Q: The target is an acyltransferase from Actinomycetes, possibly just one domain of it: MSSLVRPGVIFRDRKVSIGSGSTVNYRCIFDNRVGVEVGNSVGIGIGVVFLNTDHNTDDPASRAGKSIWGPISVGDGAFIGSGSTILPGVSIGEGCVIGAGAVVTKDCLPHGLYAGTPAKRIRDLPLPSADTERALNVG

The starting nanobody, numbered sequentially along its chain, is: EVQLVESGGGLVQPGGSLRLSCAASGGTFSTSHMGWFRQAPGKEREFVAAIFVRSGFTAYADSVKGRFTISADNSKNTAYLQMNSLKPEDTAVYYCAKKGDTIFDDWGQGTLVTVSS

Backbone model:
Amino acid sequence: MSSLVRPGVIFRDRKVSIGSGSTVNYRCIFDNRVGVEVGNSVGIGIGVVFLNTDHNTDDPASRAGKSIWGPISVGDGAFIGSGSTILPGVSIGEGCVIGAGAVVTKDCLPHGLYAGTPAKRIRDLPLPSADTERALNVG
Amino acid sequence: EVQLVESGGGLVQPGGSLRLSCAASGGTFSTSHMGWFRQAPGKEREFVAAIFVRSGFTAYADSVKGRFTISADNSKNTAYLQMNSLKPEDTAVYYCAKKGDTIFDDWGQGTLVTVSS
Repeated sequence: MSSLVRPGVIFRDRKVSIGSGSTVNYRCIFDNRVGVEVGNSVGIGIGVVFLNTDHNTDDPASRAGKSIWGPISVGDGAFIGSGSTILPGVSIGEGCVIGAGAVVTKDCLPHGLYAGTPAKRIRDLPLPSADTERALNVG
Repeated sequence: EVQLVESGGGLVQPGGSLRLSCAASGGTFSTSHMGWFRQAPGKEREFVAAIFVRSGFTAYADSVKGRFTISADNSKNTAYLQMNSLKPEDTAVYYCAKKGDTIFDDWGQGTLVTVSS
């Protein structure tokens, strides 16, 4: 089982890993200067942006200051909604759902629904076996 | 408190090899992301290599691909940078870095590598 990368995805570098069964939808951008690891069975929506770099902003005369680097990881089974932005250094835990248009600024603990700008944990999601049973029962 | 101690720097001739070590204490090593950066005099710090310790995923700057290898030993809480086929342009202070809460914000003091005839 391989990964699927749709047209229009931009990789700034080869510092990316995308696990088996994962899908990267149209027009995602990977600013992957220090590494982005996407696990298995991950769904990544349209136009998601992964940022590996930022700037120190302490100097009011030059807010785009010295570079800051943060690797990103996305745990197995996660789903990242279309239009989301993942900031440097974020680890998205396994089985997380990131709502469309979210700006994820901090780590997401596993099996949570996160949404908003900045993203916040909205609720706990069912554990793997319960989540599987719920998905089968929803008509 | 995280502490990172680099070692293994020194003077080497072009074409030679060096192995850098970064011993980490404090914090969690086995699920961490470790990196090596370098800074030449008068230049900005630049990315060299990273390893996601749990998965073994590695990333390299284009300028060092095929010559440098990053690795980690969980039993020793240590990351390594094997540097082969060294060139004068590799001369820099090499810094070990560890992912803190989000970004690489835990840094060692650096170890000097000089590649010169």

A: Every structure and effect on binding here is a computational judgment of a modelled interface, not a measurement.

Q: Is the target predicted to be bound less tightly after the binder substitutions Ser55Tyr, Phe57Glu and Ile103Met?

A: Yes, much less tightly, so the starting design remains the parent. In its CDR2, Ser55 hydrogen-bonds to target Glu37 and Phe57 lies across target Val16, Ser17 and Gly35 to Glu37. In CDR3, Ile103 rests against target Ile68 to Gly70 and Pro88. The variant cannot be placed reliably. Trading an aromatic ring for a negative charge near Glu37 may hurt, but no substitution is isolated.

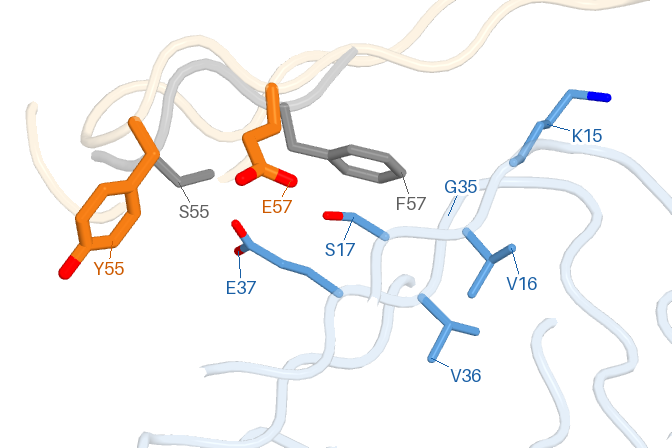
Phe57Glu and Ser55Tyr are overlaid on the earlier pose near target Val16, Ser17 and Glu37, with old side chains gray, new ones orange and target residues blue. Only one of the repeated predictions is pictured each time, with dashes for its possible hydrogen bonds; a bond that most other predictions lack is treated as absent in the text.

Q: Do Thr102Asn, Ile103Thr and Phe104Leu, all in CDR3, impair predicted binding?

A: No, they improve it, and this design becomes the parent. Thr102 touched target Gly89, whereas the longer Asn102 hydrogen-bonds to the backbone of target Thr105. Thr103 keeps isoleucine's neighbors. Leu104 gives up target Val34 but retains Pro71 and the backbone hydrogen bond with Trp69. The new bond may help, though the gain belongs to the trio.

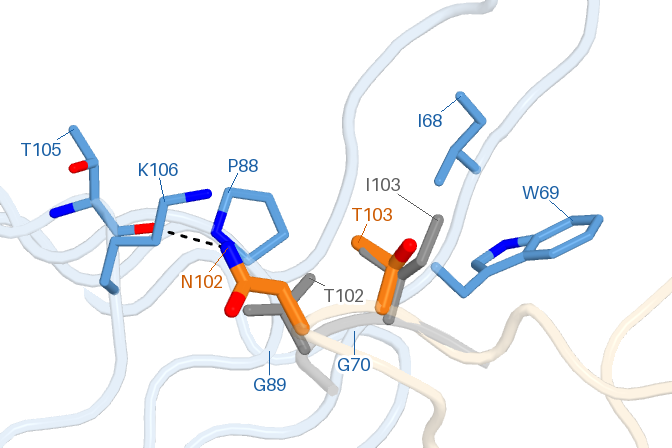
Ile103Thr and Thr102Asn are shown with target Ile68, Trp69, Pro88, Gly89 and Thr105.

Q: Is the Phe57Val, Ala59Arg and Asp101Glu variant expected to weaken or strengthen the association?

A: It weakens it greatly in the model, leaving no dependable pose, and the parent stays. Binder Phe57 covered target Lys15 to Ser17 and Glu37, Ala59 touched Lys15, and Asp101 only grazed target Asp107. Valine offers less surface and arginine could repel Lys15; either might contribute.

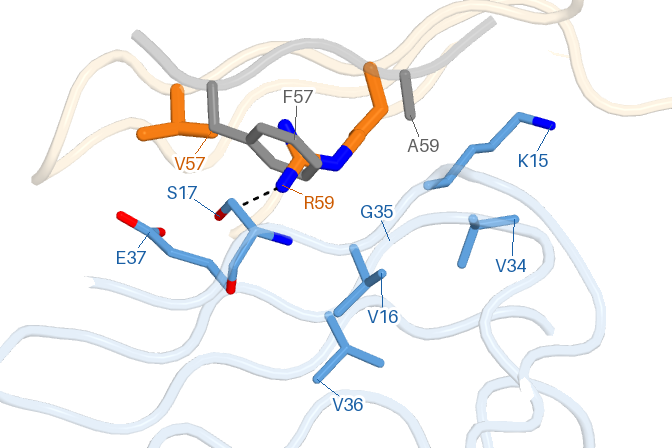
Ala59Arg and Phe57Val appear beside target Lys15, Val16, Ser17 and Glu37.

Q: What is the net predicted effect of giving the parent Asn102Thr and Leu104Phe?

A: A net loss, so neither is kept. Binder Thr102 loses the hydrogen bond to target Thr105 and merely skims the surface, while Phe104 makes the same contacts as leucine. Binder Asp62 gains a salt bridge with target Arg14, apparently too little to compensate.

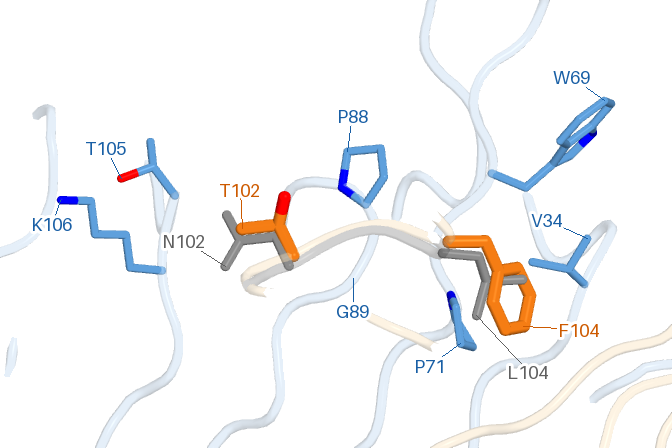
Leu104Phe and Asn102Thr are drawn with target Trp69, Pro71, Gly89 and Thr105.

Q: Is the target expected to be held less tightly after His33Phe in CDR1?

A: No, about equally tightly, and the parent keeps His33. Both rings lie against target Pro71, which suggests that histidine's polar nitrogens matter little here.

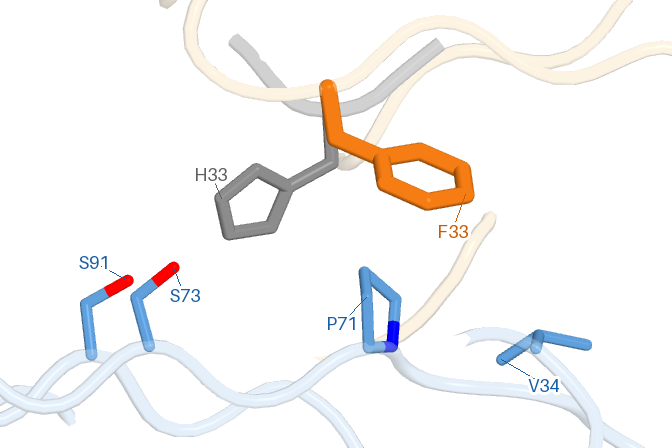
His33Phe is shown near target Val34, Pro71 and Ser73.

Q: Does Ala50Leu in CDR2 impair modelled binding?

A: No, it improves it greatly, giving a new parent. Alanine scarcely reached target Val34, whereas leucine settles against target Pro71. The larger nonpolar side chain probably fills spare room beside the proline ring, which binder His33, Phe52 and Leu104 also contact.

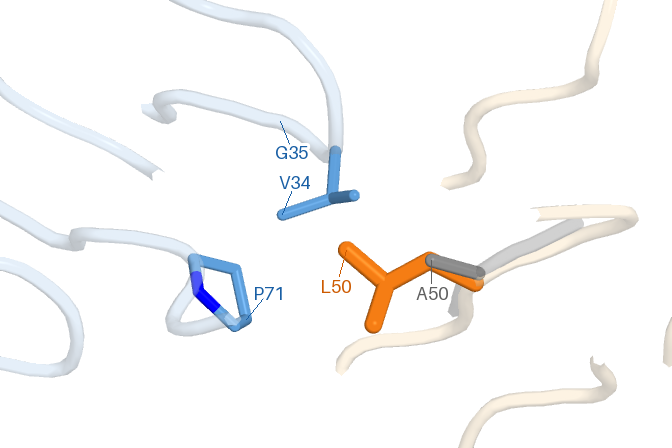
Ala50Leu appears with target Val34, Gly35 and Pro71.

Q: Do Phe52Val, Thr103Leu and Leu104Lys together weaken or strengthen the predicted association?

A: They weaken it severely and are dropped; no trustworthy arrangement emerges. Binder Phe52 spanned target Glu37 and Pro71 to Ser73, Thr103 met Ile68 to Gly70 and Pro88, and Leu104 lay against Trp69 and Pro71. Shrinking one nonpolar contact and putting a charge into another could plausibly undo the packing around Pro71.

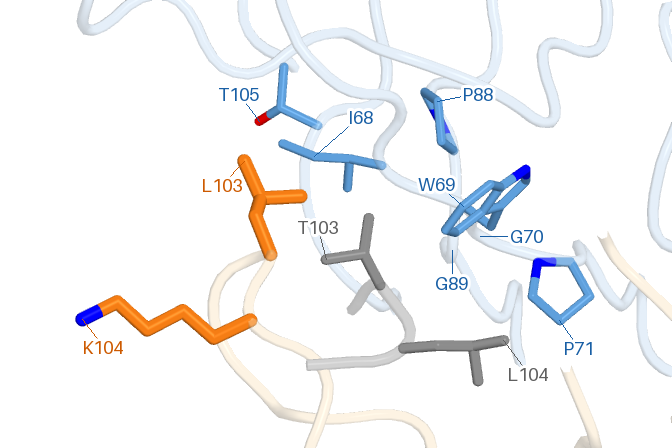
Thr103Leu and Leu104Lys are superimposed on the earlier pose near target Ile68, Trp69, Pro71 and Pro88.

Q: What is the net computed effect of Asn102Thr alone?

A: A net loss, so the parent keeps Asn102. Threonine forfeits the hydrogen bond to the target's Thr105 backbone and only brushes Pro88 to Val90, Thr105 and Lys106. Binder Lys99 gains a hydrogen bond to target Ser91, but in this setting the lost bond seems to matter more.

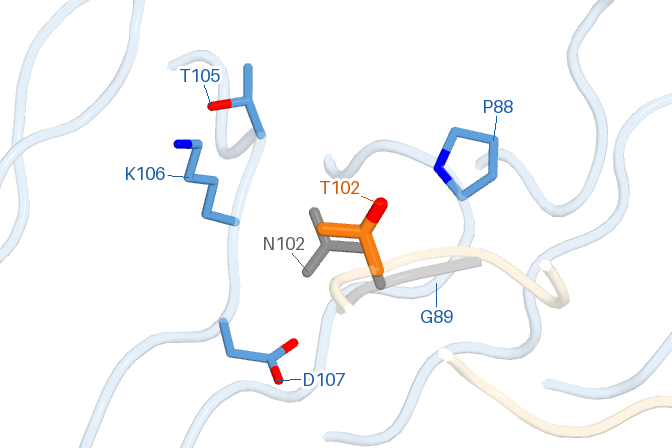
Asn102Thr is shown beside target Pro88, Gly89, Thr105 and Lys106.

Q: Is the target predicted to be bound less tightly after Ser55Val and Asn102Lys?

A: Yes, far less tightly, and the parent is unchanged. Binder Val55 still touches target Glu37 but has no hydroxyl to bond with its carboxylate. Lys102 loses the bond to target Thr105 and makes only glancing contact. Losing both hydrogen bonds is a likely cause, though their shares are unknown.

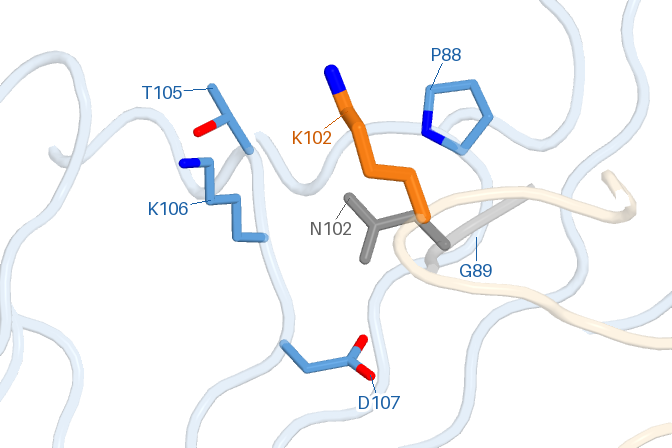
Asn102Lys is drawn with target Gly89, Thr105, Lys106 and Asp107.

Q: Does Leu104Ile impair predicted binding?

A: Yes, binding is impaired in the model, so Leu104 stays. Both residues touch target Trp69 and Pro71 and keep the backbone hydrogen bond with Trp69, so the contacts do not explain the loss. Isoleucine's branch next to the backbone may fit less comfortably.

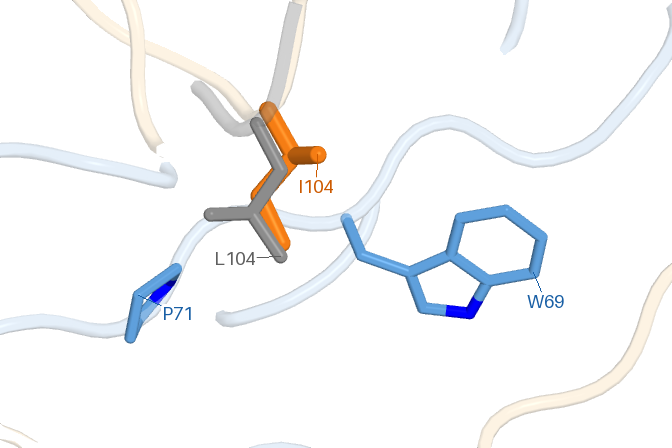
Leu104Ile appears against target Trp69 and Pro71.

Q: Is Thr103Ile expected to weaken or strengthen the association?

A: It does neither appreciably in the model, and the parent keeps Thr103. Isoleucine retains target Ile68 and Pro88 while losing Trp69 and Gly70. The position seems to accept either branched side chain, with or without a hydroxyl.

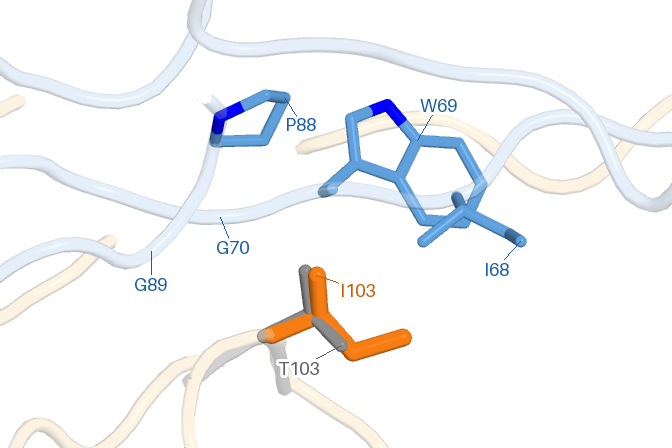
Thr103Ile is shown among target Ile68, Trp69, Gly70 and Pro88.

Q: What is the net predicted effect when the parent receives Ala59Thr and Asn102Thr?

A: A net gain, and both pass into the new parent. Binder Thr59 keeps alanine's contact with target Lys15 and adds a hydrogen bond to the backbone of target Val34. Thr102 exchanges the bond to target Thr105 for packing against Gly89 and Val90. Since Asn102Thr alone was unfavorable in the same parent, Thr59 probably drives the gain, either directly or by helping Thr102 settle.

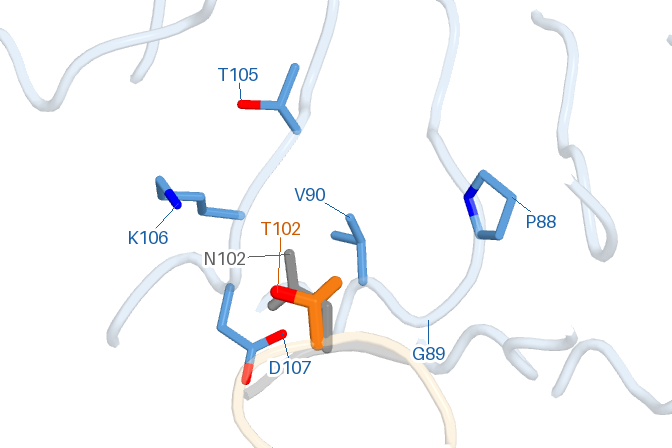
Asn102Thr is drawn near target Gly89, Val90 and Thr105.

Q: Is the target expected to be held less tightly after Leu50Lys, Ser55Gly and Thr102Ile?

A: Yes, much less tightly, and the parent stands. The model finds no convincing placement. Lysine puts a charge where binder Leu50 met target Pro71, glycine removes the hydroxyl that bonded to target Glu37, and isoleucine adds bulk where Thr102 met target Gly89 and Val90. Any of these could contribute.

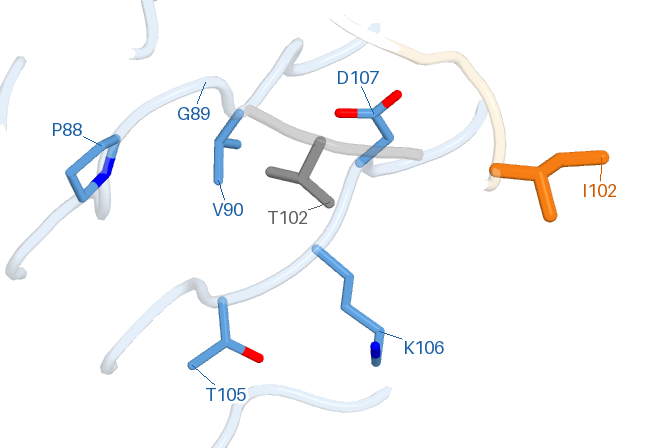
Thr102Ile is overlaid on the earlier pose beside target Gly89, Val90 and Lys106.

Q: Do Ser55Met and Leu104Gly impair modelled binding?

A: Yes, severely, so neither is adopted. The pose becomes too uncertain to read new contacts. Methionine cannot replace binder Ser55 as a hydrogen-bond donor to target Glu37. Glycine removes Leu104's side chain from target Trp69 and Pro71, and may also loosen the loop.

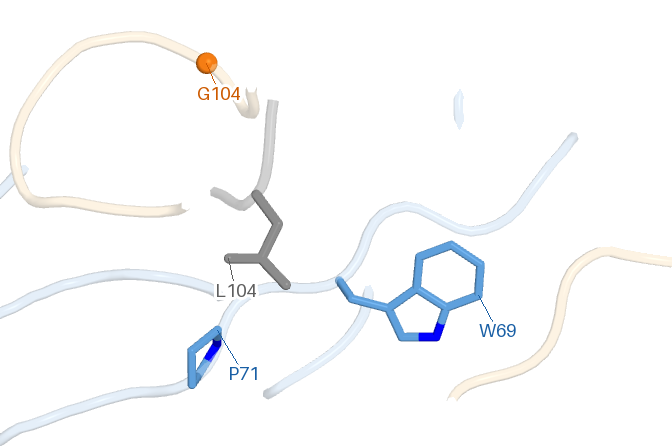
Leu104Gly is superimposed on the earlier pose next to target Trp69 and Pro71.

Q: Does the Thr59Ile and Thr102Ile variant weaken or strengthen the predicted association?

A: It weakens it greatly, and the parent is retained. Binder Ile59 touches target Lys15 and Gly35 but loses the hydrogen bond to Val34. Ile102 keeps target Gly89 and Val90 and adds Lys106. The extra nonpolar contact evidently does not compensate, which fits a role for Thr59's hydroxyl, although Thr102Ile may share the blame.

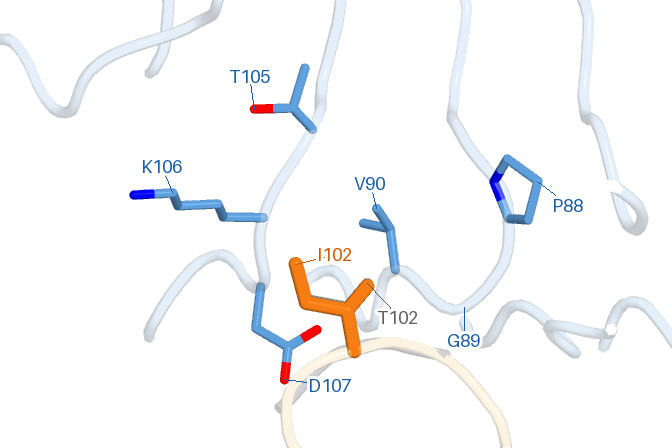
Thr102Ile is shown with target Gly89, Val90, Thr105 and Lys106.

Q: Which design is best overall?

A: The current parent, with a confidently modelled interface and far better predicted binding than the start. It carries Ala50Leu, Ala59Thr, Ile103Thr and Phe104Leu, with position 102 back at its original threonine.

Its sequence is: EVQLVESGGGLVQPGGSLRLSCAASGGTFSTSHMGWFRQAPGKEREFVALIFVRSGFTTYADSVKGRFTISADNSKNTAYLQMNSLKPEDTAVYYCAKKGDTTLDDWGQGTLVTVSS

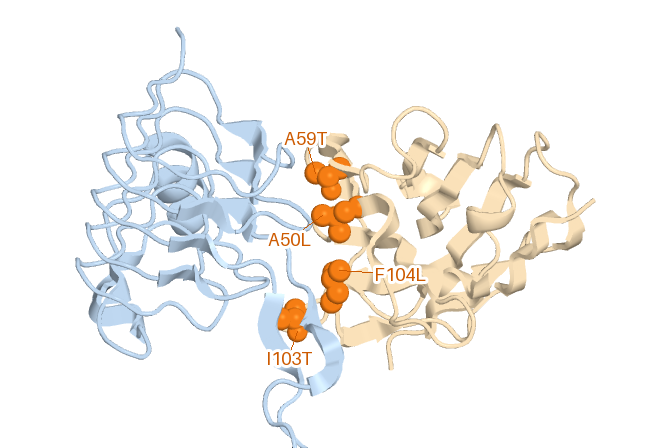
The final complex has the target in pale blue and the binder in pale orange, with side chains that differ from the start as orange spheres.

Q: What does this target want from a binder?

A: The predictions favor close nonpolar packing around target Trp69 and Pro71. Binder Leu50 gives the clearest single gain, Leu104 does better than isoleucine, and position 33 accepts histidine or phenylalanine. Framework Phe37, Arg45 and Trp107 also lie against Trp69, while position 103 can meet Ile68 and Pro88 with threonine or isoleucine.

They also favor small hydroxyl-bearing side chains at binder positions 55 and 59, bonding to target Glu37 and the Val34 backbone, alongside aromatic Phe52 and Phe57. Position 102 depends on context: asparagine beats threonine with Ala59, yet threonine serves well with Thr59. Binder Lys99, never varied, pairs with target Asp107 and the Gly89 backbone.

The predictions disfavor designs that shrink Phe52, Phe57 or Leu104, remove the hydroxyl at 55 or 59, put isoleucine or lysine at 102, or introduce charge at 50, 57, 59 or 104. Those substitutions all came in combinations, so each warning is an inference.